Mutating a nanobody against the helical face of DctD

The nanobody covered a mostly helical surface, with adjoining loops, on the C4-dicarboxylate transport transcriptional regulatory protein DctD from Zetaproteobacteria. Hydrophobic side chains ran through this patch, flanked by acidic ones. All structures and changes in binding described here came from computation, and none was measured.

Target sequence: MPIYIVDDNSDLSEFLSCLLTDIGYTTHSFSHPSDAIAHMQKTRQKPSILITDYNLPAMNGFELHLKALSLFENIKTIVISGRNVSEKIGKLHFLQKPFSPDEIAQLIQSIKTNDE

Starting nanobody (VHH): QVQLQESGGGLVQAGGSLRLSCTTSGFLSRFVVMSWFRQAPGEEREFVGAIRLSDGSTDYADSVKGRFTISRDNAKNTFYLQMNSLKTEDTAVYYCARTLELRGRFYHKVWGQGTQVTVSS

Numbering is sequential along each chain and follows no antibody scheme. Each trial mutated the best nanobody so far, the incumbent, and was compared with it.

1. Arg98Tyr was predicted to be very harmful. At the base of CDR3, the arginine had formed a salt bridge with target Asp22, and the variant could not be placed reliably on the target. A neutral ring cannot replace that charge pairing, which suggests the bridge was an anchor.

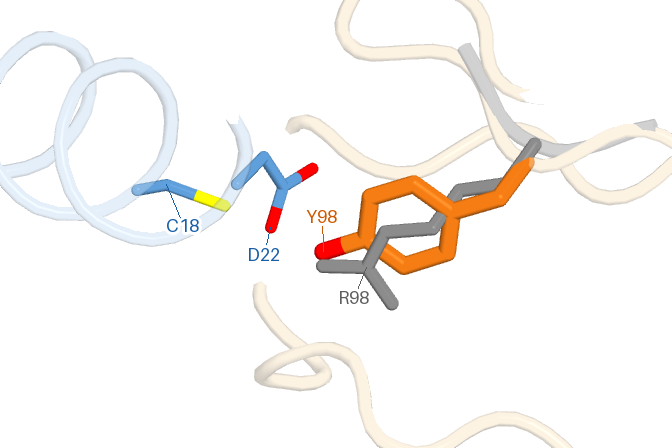
Arg98Tyr overlaid on the incumbent's pose, with the old side chain gray, the new one orange, and target Cys18 and Asp22 blue. The close-ups each come from a single predicted structure, whose polar contacts are dashed; a bond that most other predictions lack is treated as absent in the text.

2. Gly26Pro/Phe27Tyr, in CDR1, reduced predicted binding. Gly26 had grazed target Asp22, and proline instead grazed target Thr21. Tyrosine kept the phenylalanine's packing against target Cys18 and Thr21 and hydrogen-bonded to the Cys18 backbone, but binder Ser29 lost its packing on that cysteine. Proline may have restricted the loop unfavorably.

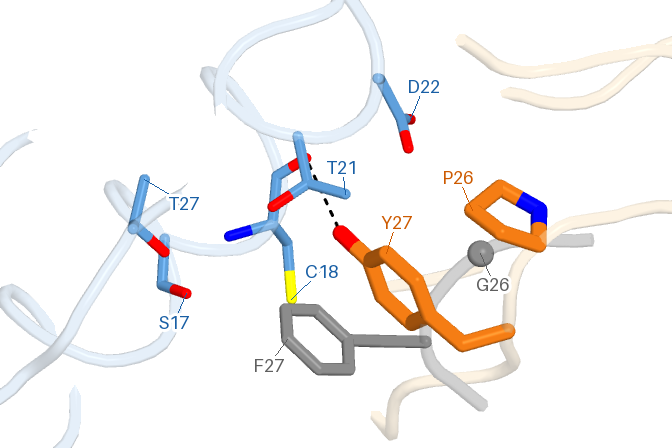
Gly26Pro/Phe27Tyr beside target Ser17, Cys18, Thr21 and Asp22.

3. Ser29Tyr/Leu102Val gave a much poorer predicted binder. Ser29 in CDR1 had rested against target Cys18, and Leu102 in CDR3 against target Phe15. No dependable pose emerged afterward, so crowding by the tyrosine could not be distinguished from lost reach with the valine.

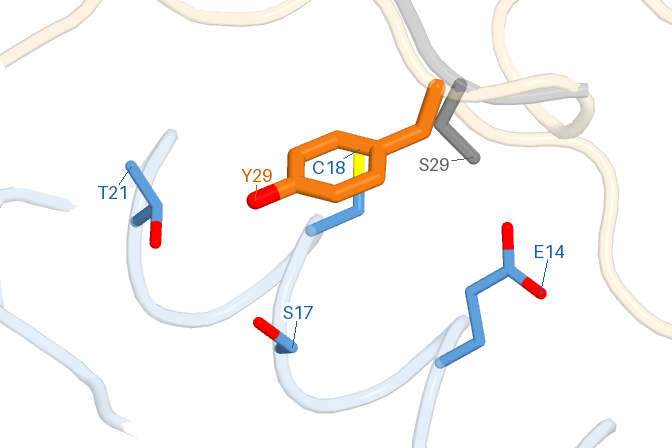
Ser29Tyr overlaid on the incumbent's pose near target Glu14, Ser17, Cys18 and Thr21.

4. Phe27Tyr alone left predicted binding essentially unchanged. The ring still lay against target Thr21, though no longer against Cys18. The added hydroxyl brought no net benefit, and its tolerance here pointed to the proline, or the combination, as the problem in trial 2.

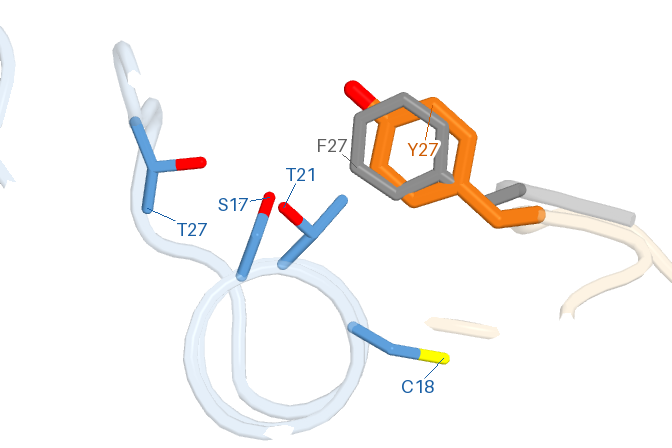
Phe27Tyr beside target Ser17, Cys18 and Thr21.

5. Gly26Arg was predicted to destabilize the complex. Where glycine had hardly met the target, arginine packed against target Thr21 and formed a salt bridge with Asp22. Meanwhile, binder His108 lost contact with target Ile23. Both replacements of Gly26 appeared in poorer designs, so its backbone freedom may have mattered more than an extra charge pair.

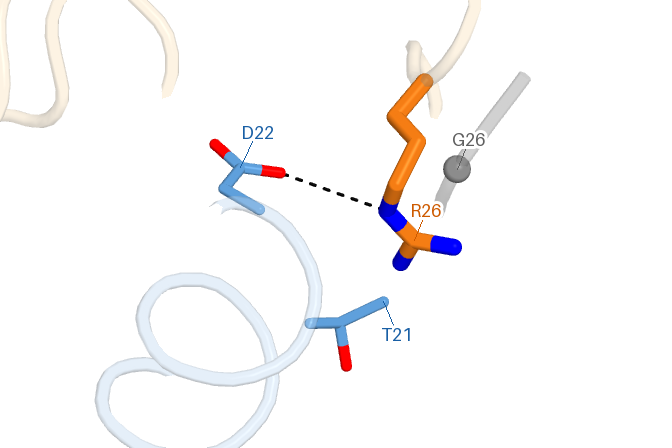
Gly26Arg beside target Thr21 and Asp22.

6. Phe27Gln/Leu102Tyr improved predicted binding and became the incumbent. Glutamine stayed against target Cys18 and hydrogen-bonded to Thr21, a suitable partner for an amide. Leucine had reached only target Phe15, whereas tyrosine also covered Asp11 and Leu12. Broader coverage was a plausible benefit, but neither mutation was tested alone.

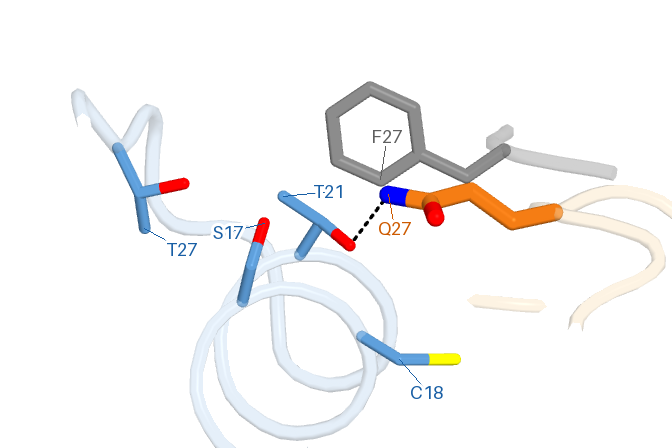
Phe27Gln beside target Ser17, Cys18 and Thr21.

7. Leu28Ile/Tyr102Phe was predicted to be harmless, with no gain, and was not kept. Position 28 in CDR1 made no lasting target contact with either side chain. Phenylalanine covered target Asp11, Leu12 and Phe15 as tyrosine had, suggesting that the ring mattered more than its hydroxyl.

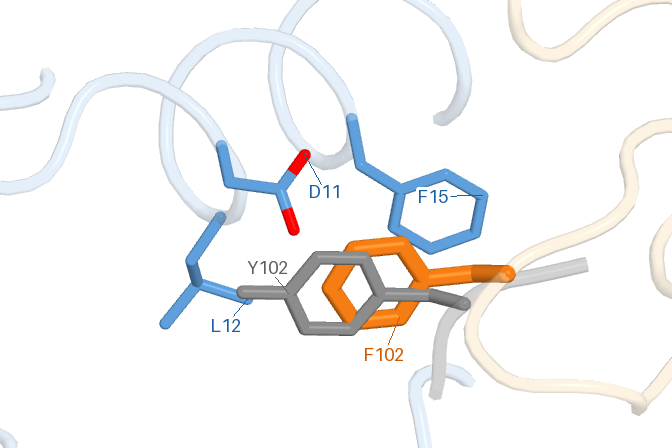
Tyr102Phe beside target Asp11, Leu12 and Phe15.

8. With Phe31Met, predicted binding was weaker. This CDR1 position touched target Asp11, Glu14 and Phe15 both before and after, and binder Ser29 even gained a hydrogen bond to target Glu14. The contacts did not explain the loss, although a rigid ring may fit more snugly than a flexible thioether.

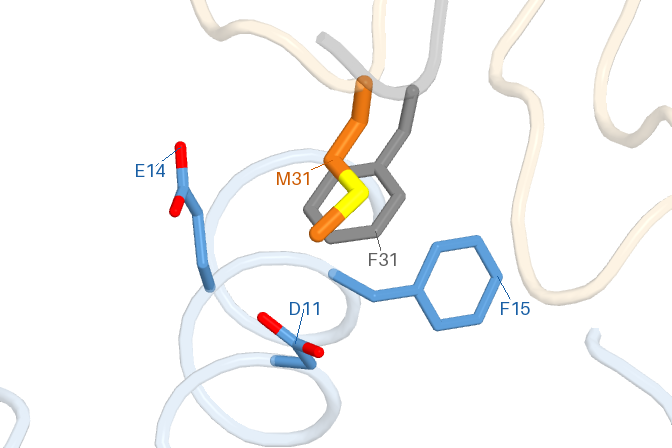
Phe31Met beside target Asp11, Glu14 and Phe15.

9. Leu100Tyr/Tyr107Trp, both in CDR3, sharply reduced predicted binding. Leu100 had sat on target Phe15, Cys18 and Leu19. Tyrosine gave up Leu19 and hydrogen-bonded to target Asp22 and the Cys18 backbone. Binder Tyr107 had touched target Phe15, Ser100 and Pro101 and bonded to the Phe99 backbone, but tryptophan retained only Pro101. Binder Gln27 also lost its bond to target Thr21, and binder His108 its contact with target Asp22. The larger rings probably disrupted the surrounding fit.

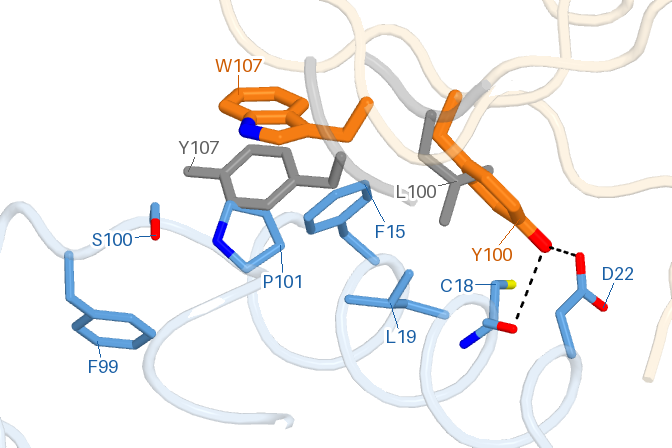
Leu100Tyr/Tyr107Trp among target Phe15, Cys18, Leu19, Asp22 and Phe99 to Pro101.

10. Leu100Met/His108Tyr was predicted to destabilize the complex severely. Binder Leu100 had covered the hydrophobic center, while His108 in CDR3 had lain against target Leu19, Asp22 and Ile23. The variant's pose was too uncertain to interpret, and neither mutation could be blamed individually.

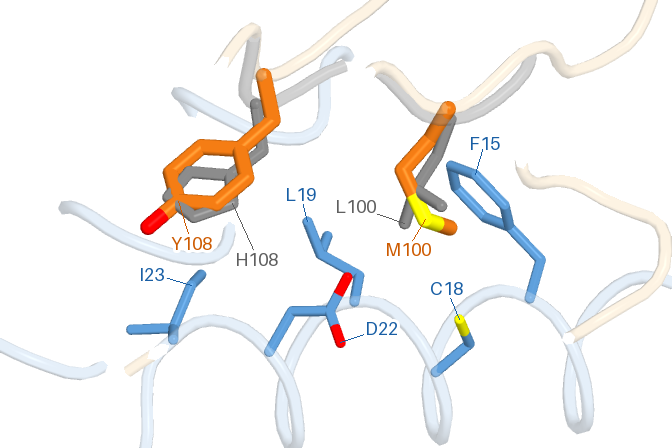
Leu100Met/His108Tyr near target Phe15, Cys18, Leu19, Asp22 and Ile23.

11. Ser29Gly/Tyr107Arg made predicted binding far weaker. Glycine lost the serine's faint contact with target Cys18, and arginine merely brushed target Pro101 in place of the tyrosine's packing and hydrogen bond. Binder Gln27 lost its contacts with target Cys18 and Thr21, as did binder His108 with target Asp22, suggesting that both loops had loosened.

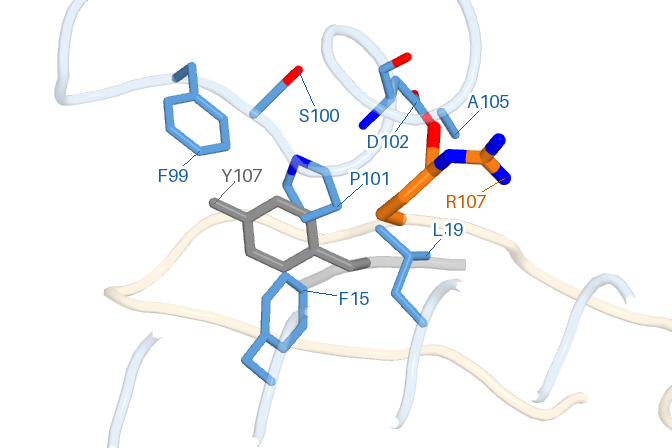
Tyr107Arg near target Phe15, Leu19 and Phe99 to Asp102.

12. Ser29Val/Tyr102Ile was predicted to be strongly harmful. No trustworthy pose remained. Isoleucine may have been unable to span target Asp11, Leu12 and Phe15 as the ring had, but a branched valine near target Cys18 could also have disturbed CDR1.

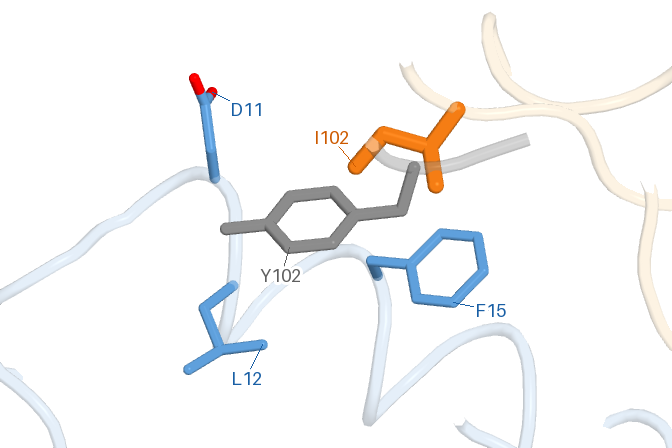
Tyr102Ile near target Asp11, Leu12 and Phe15.

13. After Leu100Val, predicted binding was about the same, and the incumbent stayed. The shorter side chain held target Phe15 and Cys18 but not Leu19, while binder Gln1 picked up target Ile23. A compact aliphatic residue apparently sufficed here.

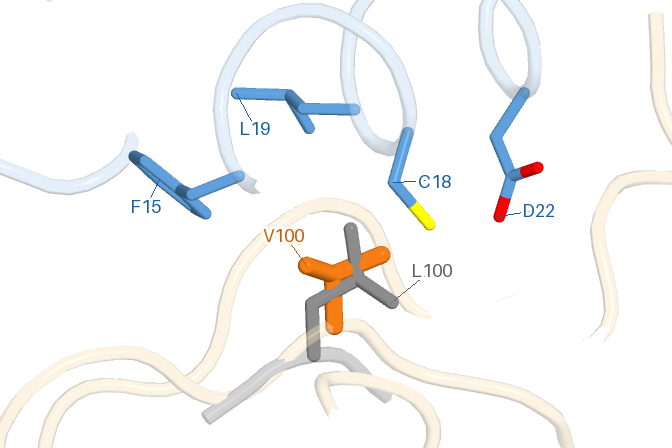
Leu100Val beside target Phe15, Cys18, Leu19 and Asp22.

14. Phe106Met was predicted to be harmless but no improvement, and was not carried forward. This CDR3 ring had only skimmed target Pro101, and methionine made no persistent contact. Binder Gln27 lost its packing on target Cys18 without evident cost. Position 106 seemed peripheral.

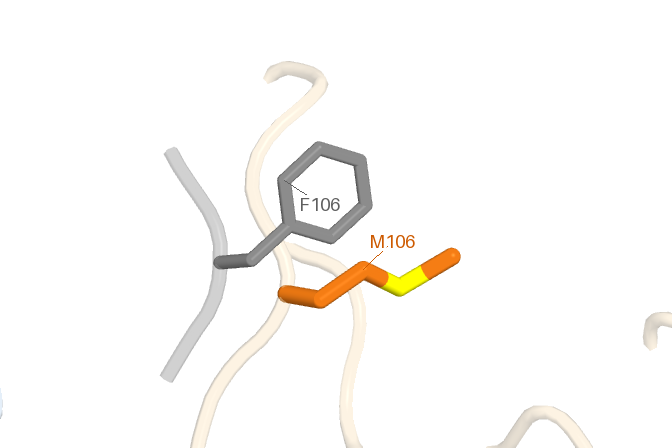
Phe106Met, with no target residue close enough to be drawn.

15. Tyr102Gln/Arg105Glu produced a far poorer predicted binder. Glutamine kept target Phe15 but lost Asp11 and Leu12. In CDR3, Arg105 had lightly touched target Pro98, Phe99 and Ser100, whereas glutamate made no steady contact. Both reduced packing and added negative charge near an acidic surface could have contributed.

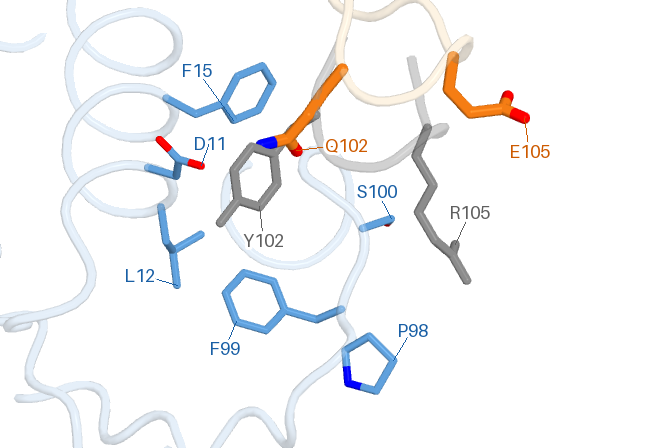
Tyr102Gln/Arg105Glu near target Asp11, Leu12, Phe15 and Pro98 to Ser100.

16. Tyr107Ser was predicted to stabilize the complex and became the incumbent. Serine kept target Pro101 but gave up Phe15, Ser100 and the bond to the Phe99 backbone. Binder His108 exchanged its packing on target Asp22 and Ile23 for a backbone hydrogen bond to target Asp102. Binder Gln1 and Arg105 settled against target Ile23 and Ser100, respectively. The small residue probably let its neighbors seat differently.

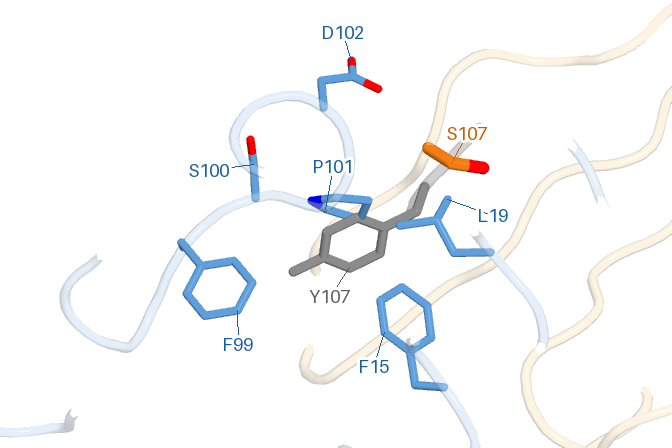
Tyr107Ser near target Phe15, Leu19 and Phe99 to Asp102.

17. Arg105Trp/Phe106Trp weakened predicted binding. Trp105 extended the arginine's coverage of target Pro98 and Ser100 to Phe99 and Pro101, while binder Trp106 remained marginal. Binder Ser29 gained packing on target Cys18, but binder His108 lost its backbone bond to target Asp102. That loss, or removal of the positive charge, may have outweighed the added packing.

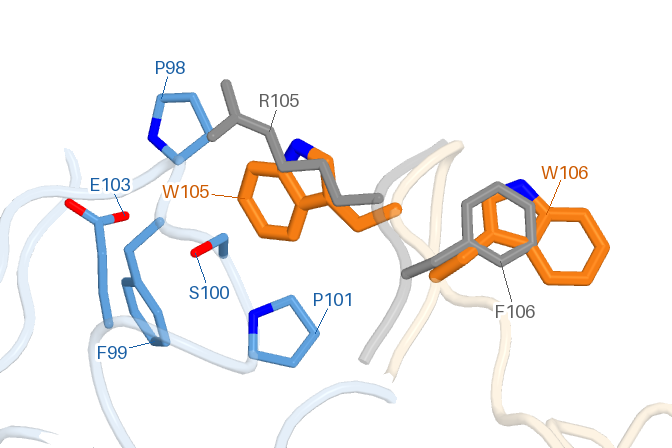
Arg105Trp/Phe106Trp near target Pro98 to Pro101 and Glu103.

18. Ser107Thr was predicted to be harmful. Threonine retained target Pro101 and hydrogen-bonded to Asp102. Binder His108 lost its own backbone bond to that aspartate and lay against target Leu19 and Asp22 instead. Binder Gln1 left target Ile23, while binder Ser29 gained target Cys18. The extra methyl group seemed to undo part of the arrangement that serine allowed.

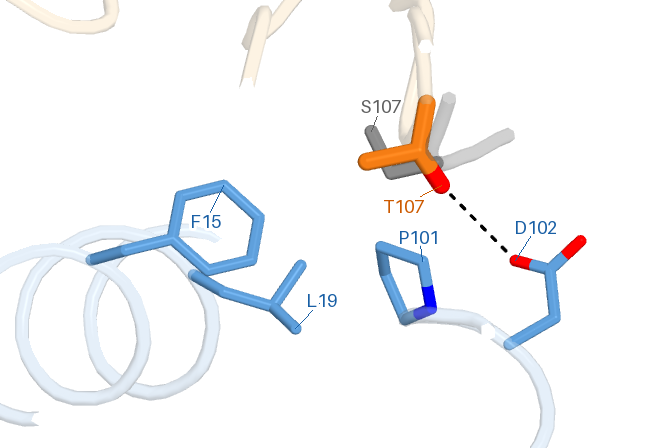
Ser107Thr near target Phe15, Leu19, Pro101 and Asp102.

19. With Arg30Tyr/Tyr102Met, predicted binding was greatly reduced. Arg30 in CDR1 had formed salt bridges with target Asp11 and Glu14, and binder Tyr102 had covered target Asp11, Leu12 and Phe15. The variant had no reliable pose. Losing both charge and ring plausibly undermined this end of the interface, though their shares were unresolved.

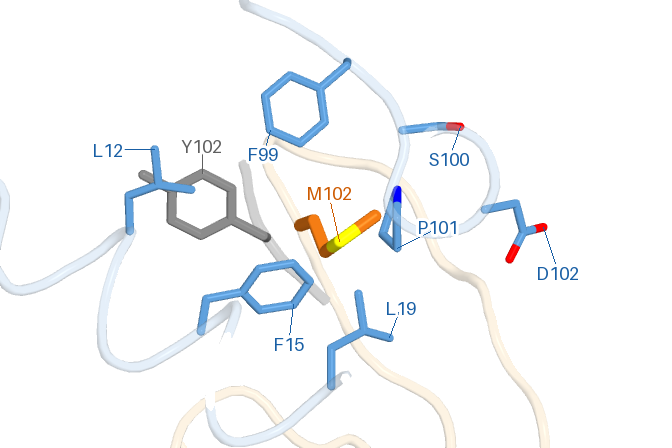
Tyr102Met overlaid on the incumbent's pose near target Leu12, Phe15, Leu19 and Phe99 to Asp102.

The best design overall came from trial 16. It carried Phe27Gln/Leu102Tyr/Tyr107Ser and was a far better predicted binder than the start, with a confidently modelled interface.

Final sequence: QVQLQESGGGLVQAGGSLRLSCTTSGQLSRFVVMSWFRQAPGEEREFVGAIRLSDGSTDYADSVKGRFTISRDNAKNTFYLQMNSLKTEDTAVYYCARTLEYRGRFSHKVWGQGTQVTVSS

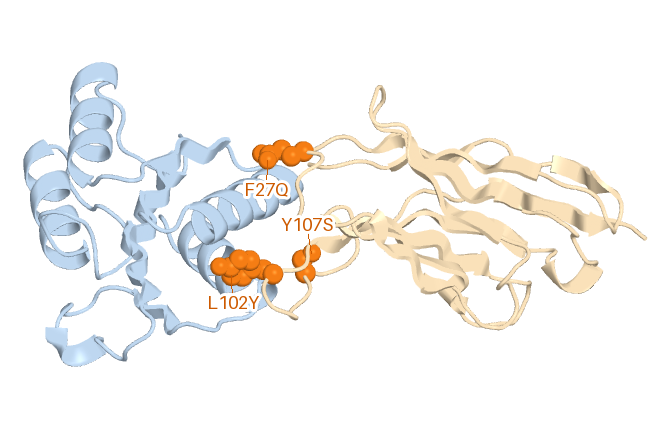
The final complex, with the target pale blue, the binder pale orange and side chains that differ from the start as orange spheres.

The predictions favored a hydrophobic center with positive charges at either end. Binder Phe31, a compact aliphatic residue at 100 (leucine or valine) and an aromatic ring at 102 (tyrosine or phenylalanine) surrounded target Phe15. Binder Arg30 paired with target Asp11 and Glu14, and binder Arg98 with target Asp22, whose backbone also bonded to that of binder Val2. The evidence for positions 30 and 102 came only from paired mutations.

At the edges, the predictions favored serine at binder position 107, against target Pro101, with binder His108 free to bond to target Asp102 and binder Arg105 along target Pro98 and Ser100. Binder position 27 accepted an aromatic ring or glutamine. They argued against removing the salt-bridging arginines, replacing Gly26, giving up the rings at 31 and 102, or enlarging Ser107, and they repeatedly showed that a new hydrogen bond or salt bridge could accompany weaker predicted binding.